# A minibinder against a DUF6314 protein

The starting design, an 87-residue minibinder, lays its third strand alongside a strand of its target, a DUF6314 domain-containing protein from Rhodobacterales. The loop leading into that binder strand crosses an aromatic surface, while a second, acidic loop meets basic side chains nearby.

Target: MTAPITDRTCREAPRLRDFEGDWTLSRKIEDRRARLSGRLDGTARWQPAEGGLRMGEAGLLRFGAAAPIRAERGALWMQDGPDIRVHFEDGRFFHLIAPRAGRAGAVHECAPDRYEVTYDFRDWPRWSALWTVTGPRKDYVMRSDYAPGERPARNEKGAP

Starting design: MKYIIRAELLDPEGEVLKTLEFDSDDDTLDEEIAEKIRAELKKDGVEVALPPLKLDEEVIGVVFQPVSGSPENEGRKLRIRAIYKPQ

Modelled complex:
Amino acid sequence: MTAPITDRTCREAPRLRDFEGDWTLSRKIEDRRARLSGRLDGTARWQPAEGGLRMGEAGLLRFGAAAPIRAERGALWMQDGPDIRVHFEDGRFFHLIAPRAGRAGAVHECAPDRYEVTYDFRDWPRWSALWTVTGPRKDYVMRSDYAPGERPARNEKGAP
Amino acid sequence: MKYIIRAELLDPEGEVLKTLEFDSDDDTLDEEIAEKIRAELKKDGVEVALPPLKLDEEVIGVVFQPVSGSPENEGRKLRIRAIYKPQ
Repeated sequence: MTAPITDRTCREAPRLRDFEGDWTLSRKIEDRRARLSGRLDGTARWQPAEGGLRMGEAGLLRFGAAAPIRAERGALWMQDGPDIRVHFEDGRFFHLIAPRAGRAGAVHECAPDRYEVTYDFRDWPRWSALWTVTGPRKDYVMRSDYAPGERPARNEKGAP
Repeated sequence: MKYIIRAELLDPEGEVLKTLEFDSDDDTLDEEIAEKIRAELKKDGVEVALPPLKLDEEVIGVVFQPVSGSPENEGRKLRIRAIYKPQ
């Protein structure tokens, strides 16, 4: 197998601080059980918090022709050596992001449901997370694509 | 049941005015629970559209629906989530 040409463009292991700031978020959901496709367009922000960064996502979620609804998700991200530990906002452990060759995979068990994630950082600063969720009443895939957000107007970027 | 479906009526500042909770076998808002939420809120003059929703807190998070029914509901919204019960 020929090794990929990753040294030209890809960062092997982003560190926690590399996520700080604003991101655009485009999300696609395929619900195989309900046979519906969904989308969320929105933003995400990682900002300083005790012990790491607090991640907040918000956007407009739409399935089929239904009216969009606002959805929000949060998490706590902490540097753990070369890895990043992800917790729910209430402090429960969620999963570990341990990159190898610009990608990371993890599984979160919430029996009888199983949440598998694959992160892809090879096009940093654009990156993605692919969730596969399975269980007796769940069968869906969710892909989230992140790109750096535009900074606010000049006076927020510089000195007053 | 594995989850609690929690619906919270919020004022415009995000303070909780009313909380409804229902046991559920999963973290999806099905029509039976949606009908119960609509019926309970209607008692207070609050109307809300509740289409089928995925409330998978682990990856989708919480959702917000605007409410209607009377002028005092302007700016209010219903925050809906599924809460995994600790074992």

Every structure and outcome here is computed, and none has been measured. Each mutant is made from the working design, the best so far, and compared with it. Changes are always in the binder, and the residues it contacts are the target's.

## The long loop and its flanks

Problem: Mutant 1 changes K to Q at position 54 and F to A at position 64. The loop lysine salt-bridges target D31 and lies against Y140; the strand phenylalanine covers R70 and E72. How does it fare?

Solution: It ranks worse. Binder Q54 only grazes target R137 and K138, while binder A64 keeps its backbone bond to R70 but stops packing there. Either loss could be responsible.

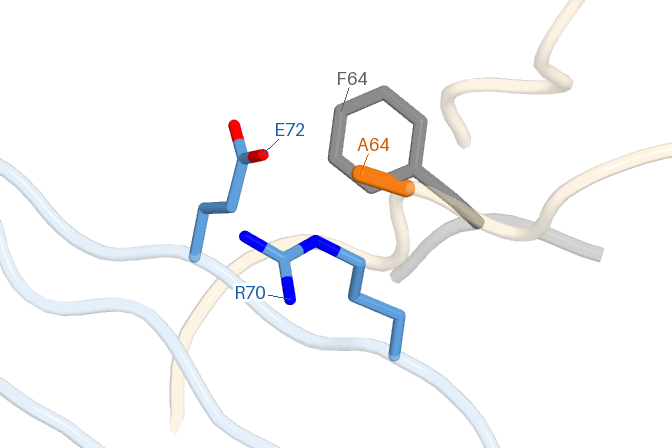
F to A at position 64 beside R70 and E72, with the old side chain gray, the new one orange and target residues blue. These views use one predicted model apiece and draw its polar contacts as dashes; the discussion ignores those that don't recur across predictions.

Problem: Mutant 2 changes K to G at position 2 and V to D at position 59. The first-strand lysine hydrogen-bonds to the backbone of target C110 and A111; the loop valine nestles among Y115, W131, Y140 and M142. What follows?

Solution: Computed binding goes down. The glycine has no steady partner, and the aspartate merely brushes target R73. A charge probably suits the valine's hydrophobic pocket poorly, though both changes may contribute.

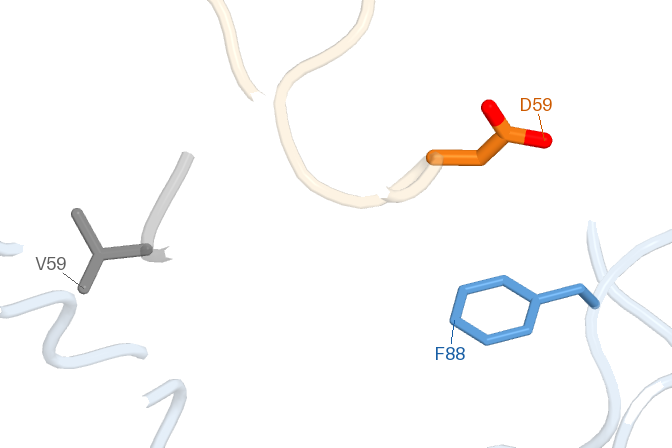
V to D at position 59 near target F88, with the old binder laid onto the new pose.

Problem: Mutant 3 changes D to E at position 25, a loop site without steady contacts, and K to L at position 54, the partner of target D31. What happens?

Solution: The ranking is about the same, so the starting design stays. The glutamate skims target R137, and the leucine rests on F63 and Y140. Hydrophobic packing may offset the lost salt bridge.

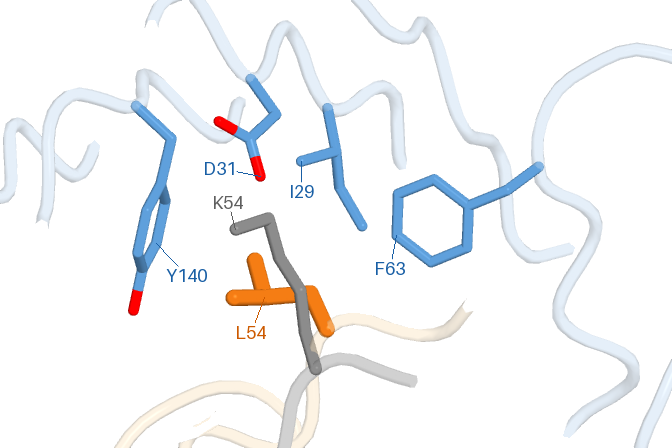
K to L at position 54 among target I29, D31, F63 and Y140.

Problem: Mutant 4 changes L to Q at position 53, E to D at position 58 and G to A at position 61. In this loop, leucine touches target I69, glutamate lies across F88, F94 and Y115, and glycine grazes E72 and R73. How does the interface respond?

Solution: The modelled interface deteriorates sharply. The pose shifts, and although glutamine still reaches target I69, aspartate loses the aromatic packing and alanine makes little contact. Shorter reach at 58 or crowding at 61 could explain it.

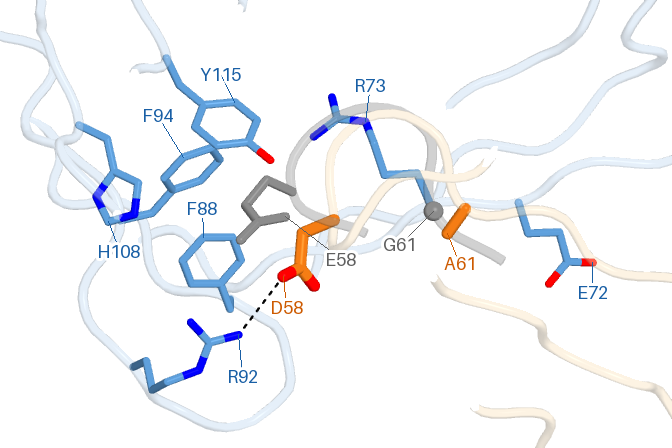
E to D at position 58 and G to A at position 61, near target E72, R73, F88, F94 and Y115.

Problem: Mutant 5 changes D to L at position 26, E to D at position 58 and G to D at position 61. Binder D26 salt-bridges target R137; the other two sit by the aromatic patch and the target strand. Where does it rank?

Solution: It ranks far worse. No reliable pose emerges, so contacts cannot show which change is responsible.

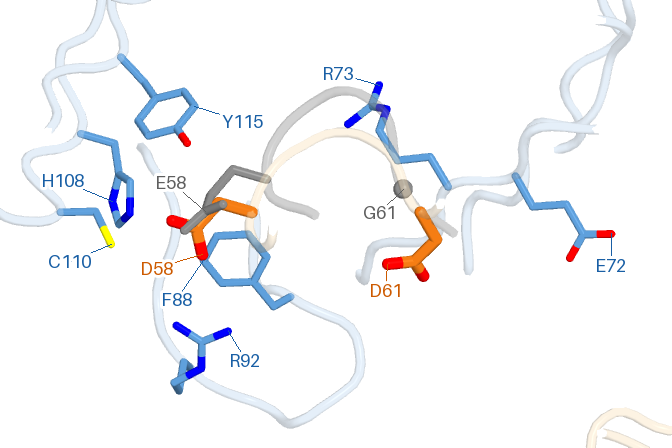
E to D at position 58 and G to D at position 61, with target E72, R73, F88 and Y115.

Problem: Mutant 6 changes D to M at position 27, K to R at position 54 and I to N at position 60. The first two pair with target K138 and D31 respectively; the loop isoleucine lightly touches I29, L61 and their neighbours. What results?

Solution: Computed binding goes down steeply. Methionine meets target K138 without a salt bridge, arginine still pairs with D31, and asparagine lies against L61. Binder D26 also loses its salt bridge. Weaker charge pairing and a polar group in greasy surroundings are plausible causes.

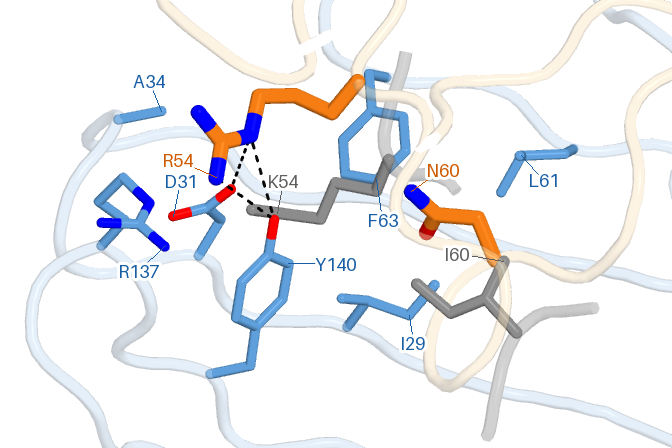
I to N at position 60 and K to R at position 54, near target I29, D31, L61 and Y140.

Problem: Mutant 7 changes D to Y at position 27, opposite target K138, and G to Y at position 61, beside E72 and R73. What do the tyrosines do?

Solution: The mutant ranks far worse. They settle against target K138 and L61 in a shifted pose, and binder D56 stops packing against Y115. Position 61 may need glycine's smallness, though the lost salt bridge could also matter.

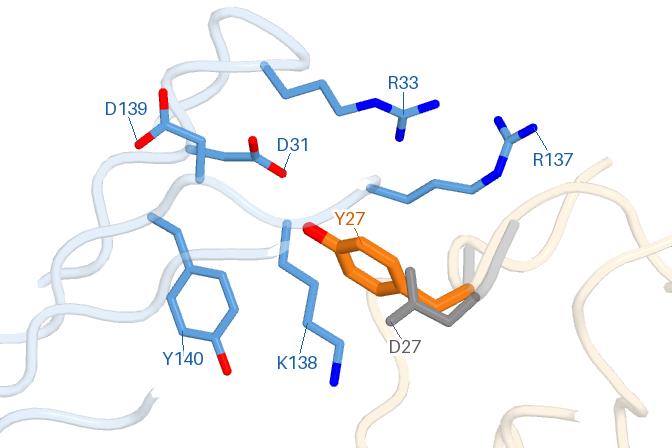
D to Y at position 27 near target R137 and K138, with the old binder laid onto the new pose.

Problem: Mutant 8 changes K to R at position 2, E to D at position 58 and I to K at position 60. The old residues meet target C110 and A111, the aromatic patch and, loosely, the surface around L61. What is the outcome?

Solution: The modelled interface deteriorates. Arginine bonds only to target A111, aspartate retains the aromatic contacts, and lysine leans on Y140. Binder D56 loses its hold on Y115, perhaps disturbed by the added charge.

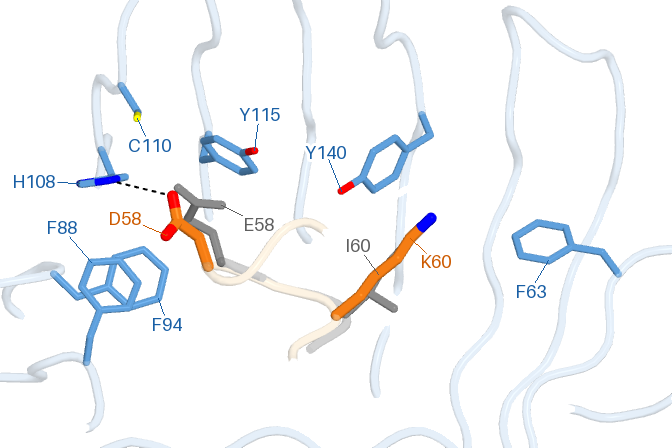
E to D at position 58 and I to K at position 60, with target F88, F94, Y115 and Y140.

## The periphery and the aromatic surface

Problem: Mutant 9 changes A to E at position 49 and P to H at position 51. Neither loop residue steadily touches the target. How does it compare?

Solution: It ranks better and becomes the working design. Neither new residue makes steady contact, and binder V59 loses its backbone bond to target R73. The contacts do not explain the gain.

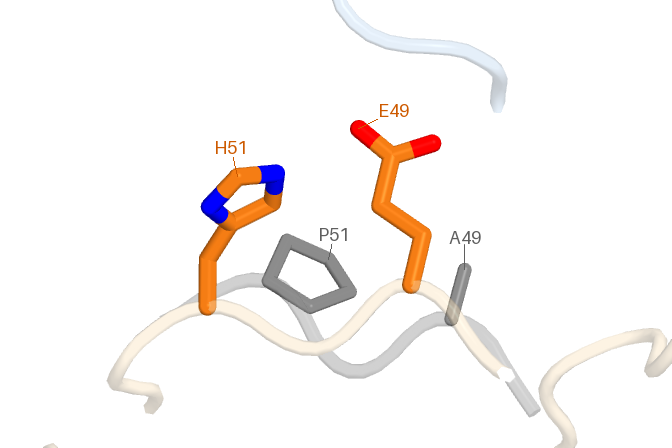
P to H at position 51 and A to E at position 49, with no target residue close enough to draw.

Problem: Mutant 10 changes K to L at position 2 and E to Q at position 58. The lysine now bonds to target A111; the glutamate bonds to R73 and H108 while covering the aromatic patch. What happens?

Solution: Computed binding holds roughly level, and neither change is kept. Leucine has no steady partner, but glutamine retains target F88, Y115 and the H108 bond, suggesting that charge at 58 is dispensable.

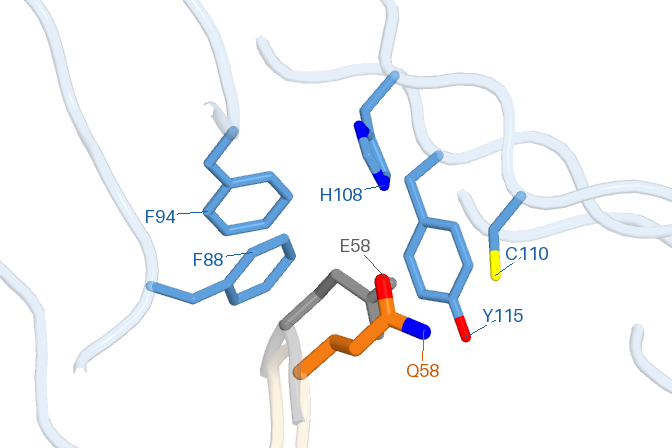
E to Q at position 58 among target F88, F94, H108 and Y115.

Problem: Mutant 11 changes T to I at position 28, E to P at position 58 and V to A at position 59. The loop threonine lacks steady contacts, the glutamate covers the aromatic patch, and the valine touches target W131, Y140 and M142. What follows?

Solution: The modelled interface improves, and all three changes join the working design. Isoleucine lies along target R137 and K138, proline covers F88, F94 and Y115, and alanine retains Y140 and M142. Added packing and a stiffer loop may help, but no change is tested alone.

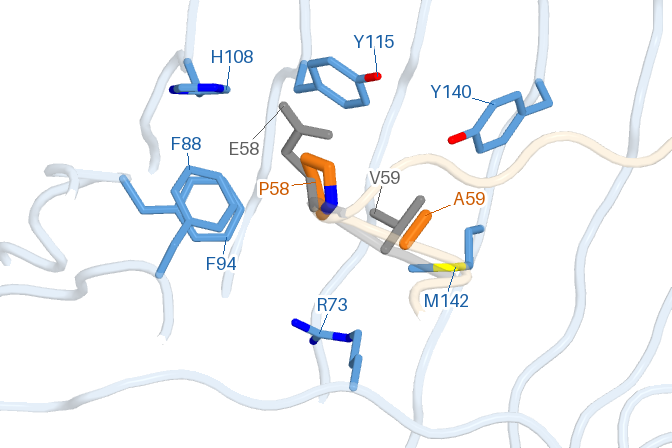
E to P at position 58 and V to A at position 59, with target F88, F94, Y115, Y140 and M142.

## The acidic loop, the pocket and the paired strand

Problem: Mutant 12 changes D to Q at position 26, which pairs with target R137, and A to E at position 59, which sits against Y140 and M142. How does it fare?

Solution: It ranks far worse, with no dependable pose. Charge in the hydrophobic pocket is a likely cause, echoing mutant 2.

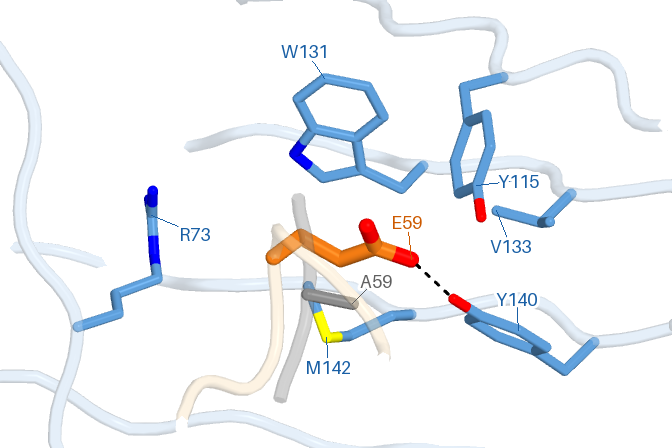
A to E at position 59 among target Y115, W131, Y140 and M142.

Problem: Mutant 13 changes D to Q at position 26, I to E at position 28 and V to I at position 62. The first two touch target R137, and the strand valine shares a backbone bond with E72. What results?

Solution: The ranking hardly moves, and the working design stays. Glutamine hydrogen-bonds to target R137, glutamate takes over the salt bridge, and isoleucine preserves strand pairing. This points toward position 59 in mutant 12, although the replacement bridge may mask a cost at 26.

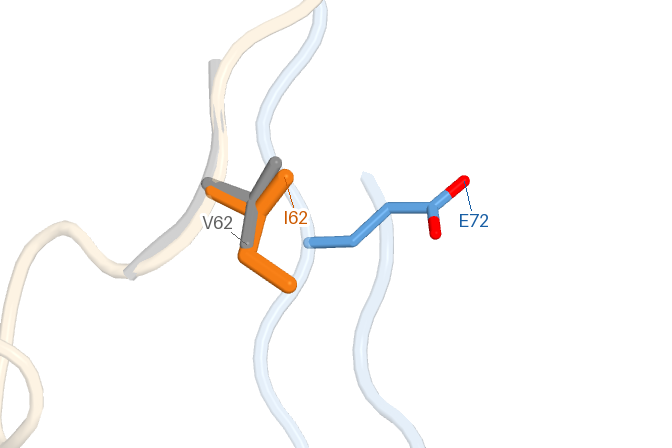
V to I at position 62 beside target E72.

Problem: Mutant 14 changes P to M at position 58, V to F at position 63 and F to L at position 64. Proline covers the aromatic patch, valine touches target I69, and phenylalanine spans R70 and E72. Where does it rank?

Solution: It ranks worse. Methionine keeps the aromatic contacts and the new phenylalanine adds target L61 and A71, but leucine misses E72. Lost loop rigidity or strand coverage may outweigh the extra contacts.

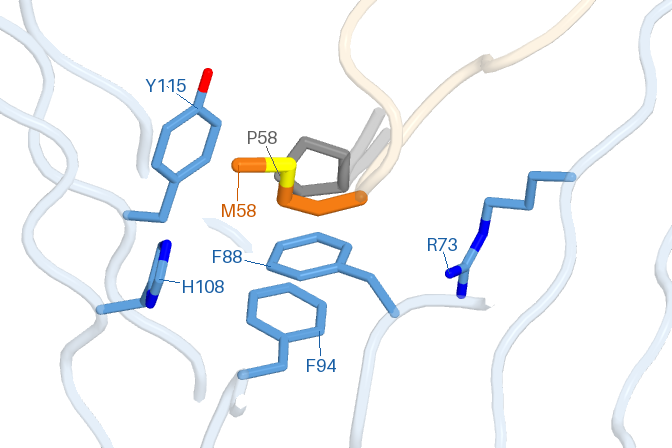
P to M at position 58 near target R73, F88, F94 and Y115.

Problem: Mutant 15 changes K to H at position 2, bonded to target A111, and F to D at position 64, over R70 and E72. How does the interface respond?

Solution: Computed binding goes down. Histidine makes no steady contact, while aspartate keeps the backbone bond but sits near the negatively charged target E72. Repulsion plausibly compounds the lost contacts.

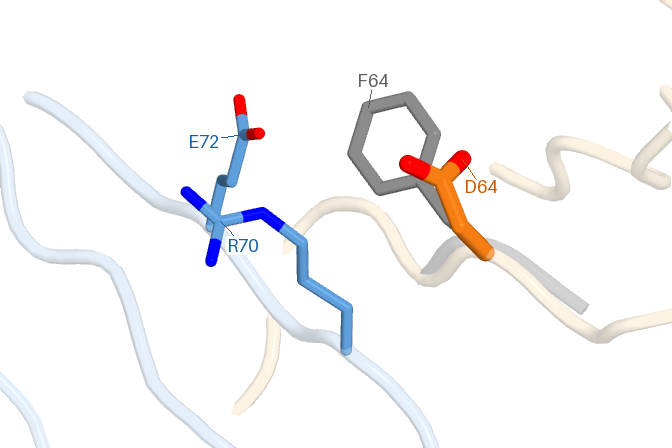
F to D at position 64 beside target R70 and E72.

Problem: Mutant 16 changes I to T at position 28, D to G at position 56 and F to I at position 64. Isoleucine touches target R137 and K138, and phenylalanine spans R70 and E72. The loop aspartate hydrogen-bonds to Y115 and Y140 and salt-bridges K138. What happens?

Solution: The modelled interface deteriorates. Threonine only grazes target K138, glycine has no steady partner, and the new isoleucine misses E72. Losing the aspartate's polar network probably matters, though its share cannot be separated.

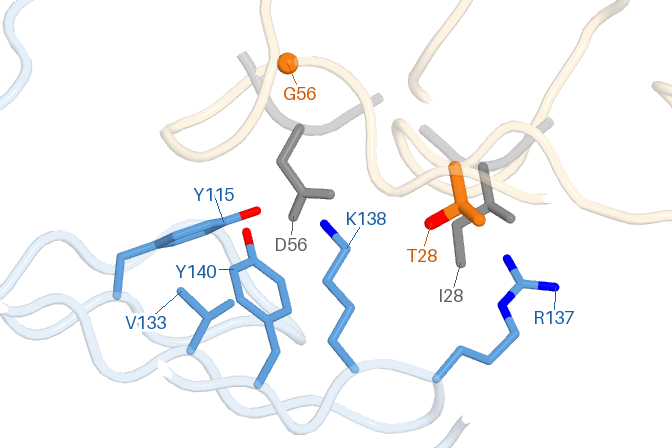
D to G at position 56 and I to T at position 28, near target Y115, R137, K138 and Y140.

## The whole interface

The best design is mutant 11, which ranks far better than the start and has a confidently predicted interface. It carries T to I at position 28, A to E at position 49, P to H at position 51, E to P at position 58 and V to A at position 59.

Final design: MKYIIRAELLDPEGEVLKTLEFDSDDDILDEEIAEKIRAELKKDGVEVELHPLKLDEPAIGVVFQPVSGSPENEGRKLRIRAIYKPQ

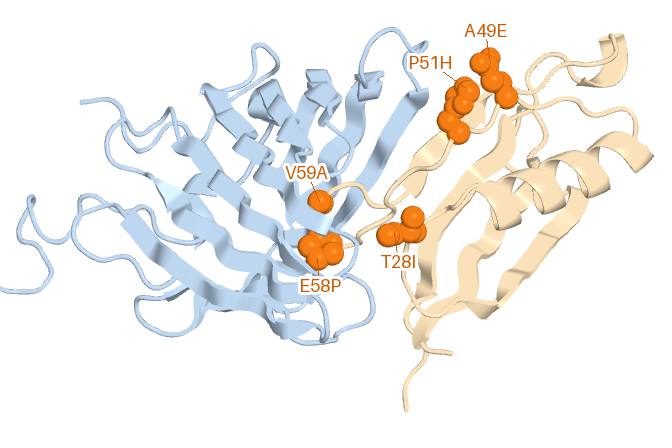
The final complex, with the target pale blue, the binder pale orange and side chains that differ from the start as orange spheres.

The predictions favor a compact loop on the target's aromatic surface: aspartate at binder position 56 to link Y115, Y140 and K138, proline at 58 against F88 and F94, and a small nonpolar residue at 59 against Y140 and M142. Around target R137 and K138, they favor acidic partners at 26 and 27 with isoleucine at 28, though the acid facing R137 can move. Position 54 appears to accept lysine or leucine. Along the paired strand, backbone bonds from 62 and 64 are best accompanied by phenylalanine at 64.

The predictions argue against acids at 59 or 64, aspartate at 58, polar residues at 60, and replacing binder D27, D56 or G61. Each of these warnings is an inference from changes made in combination.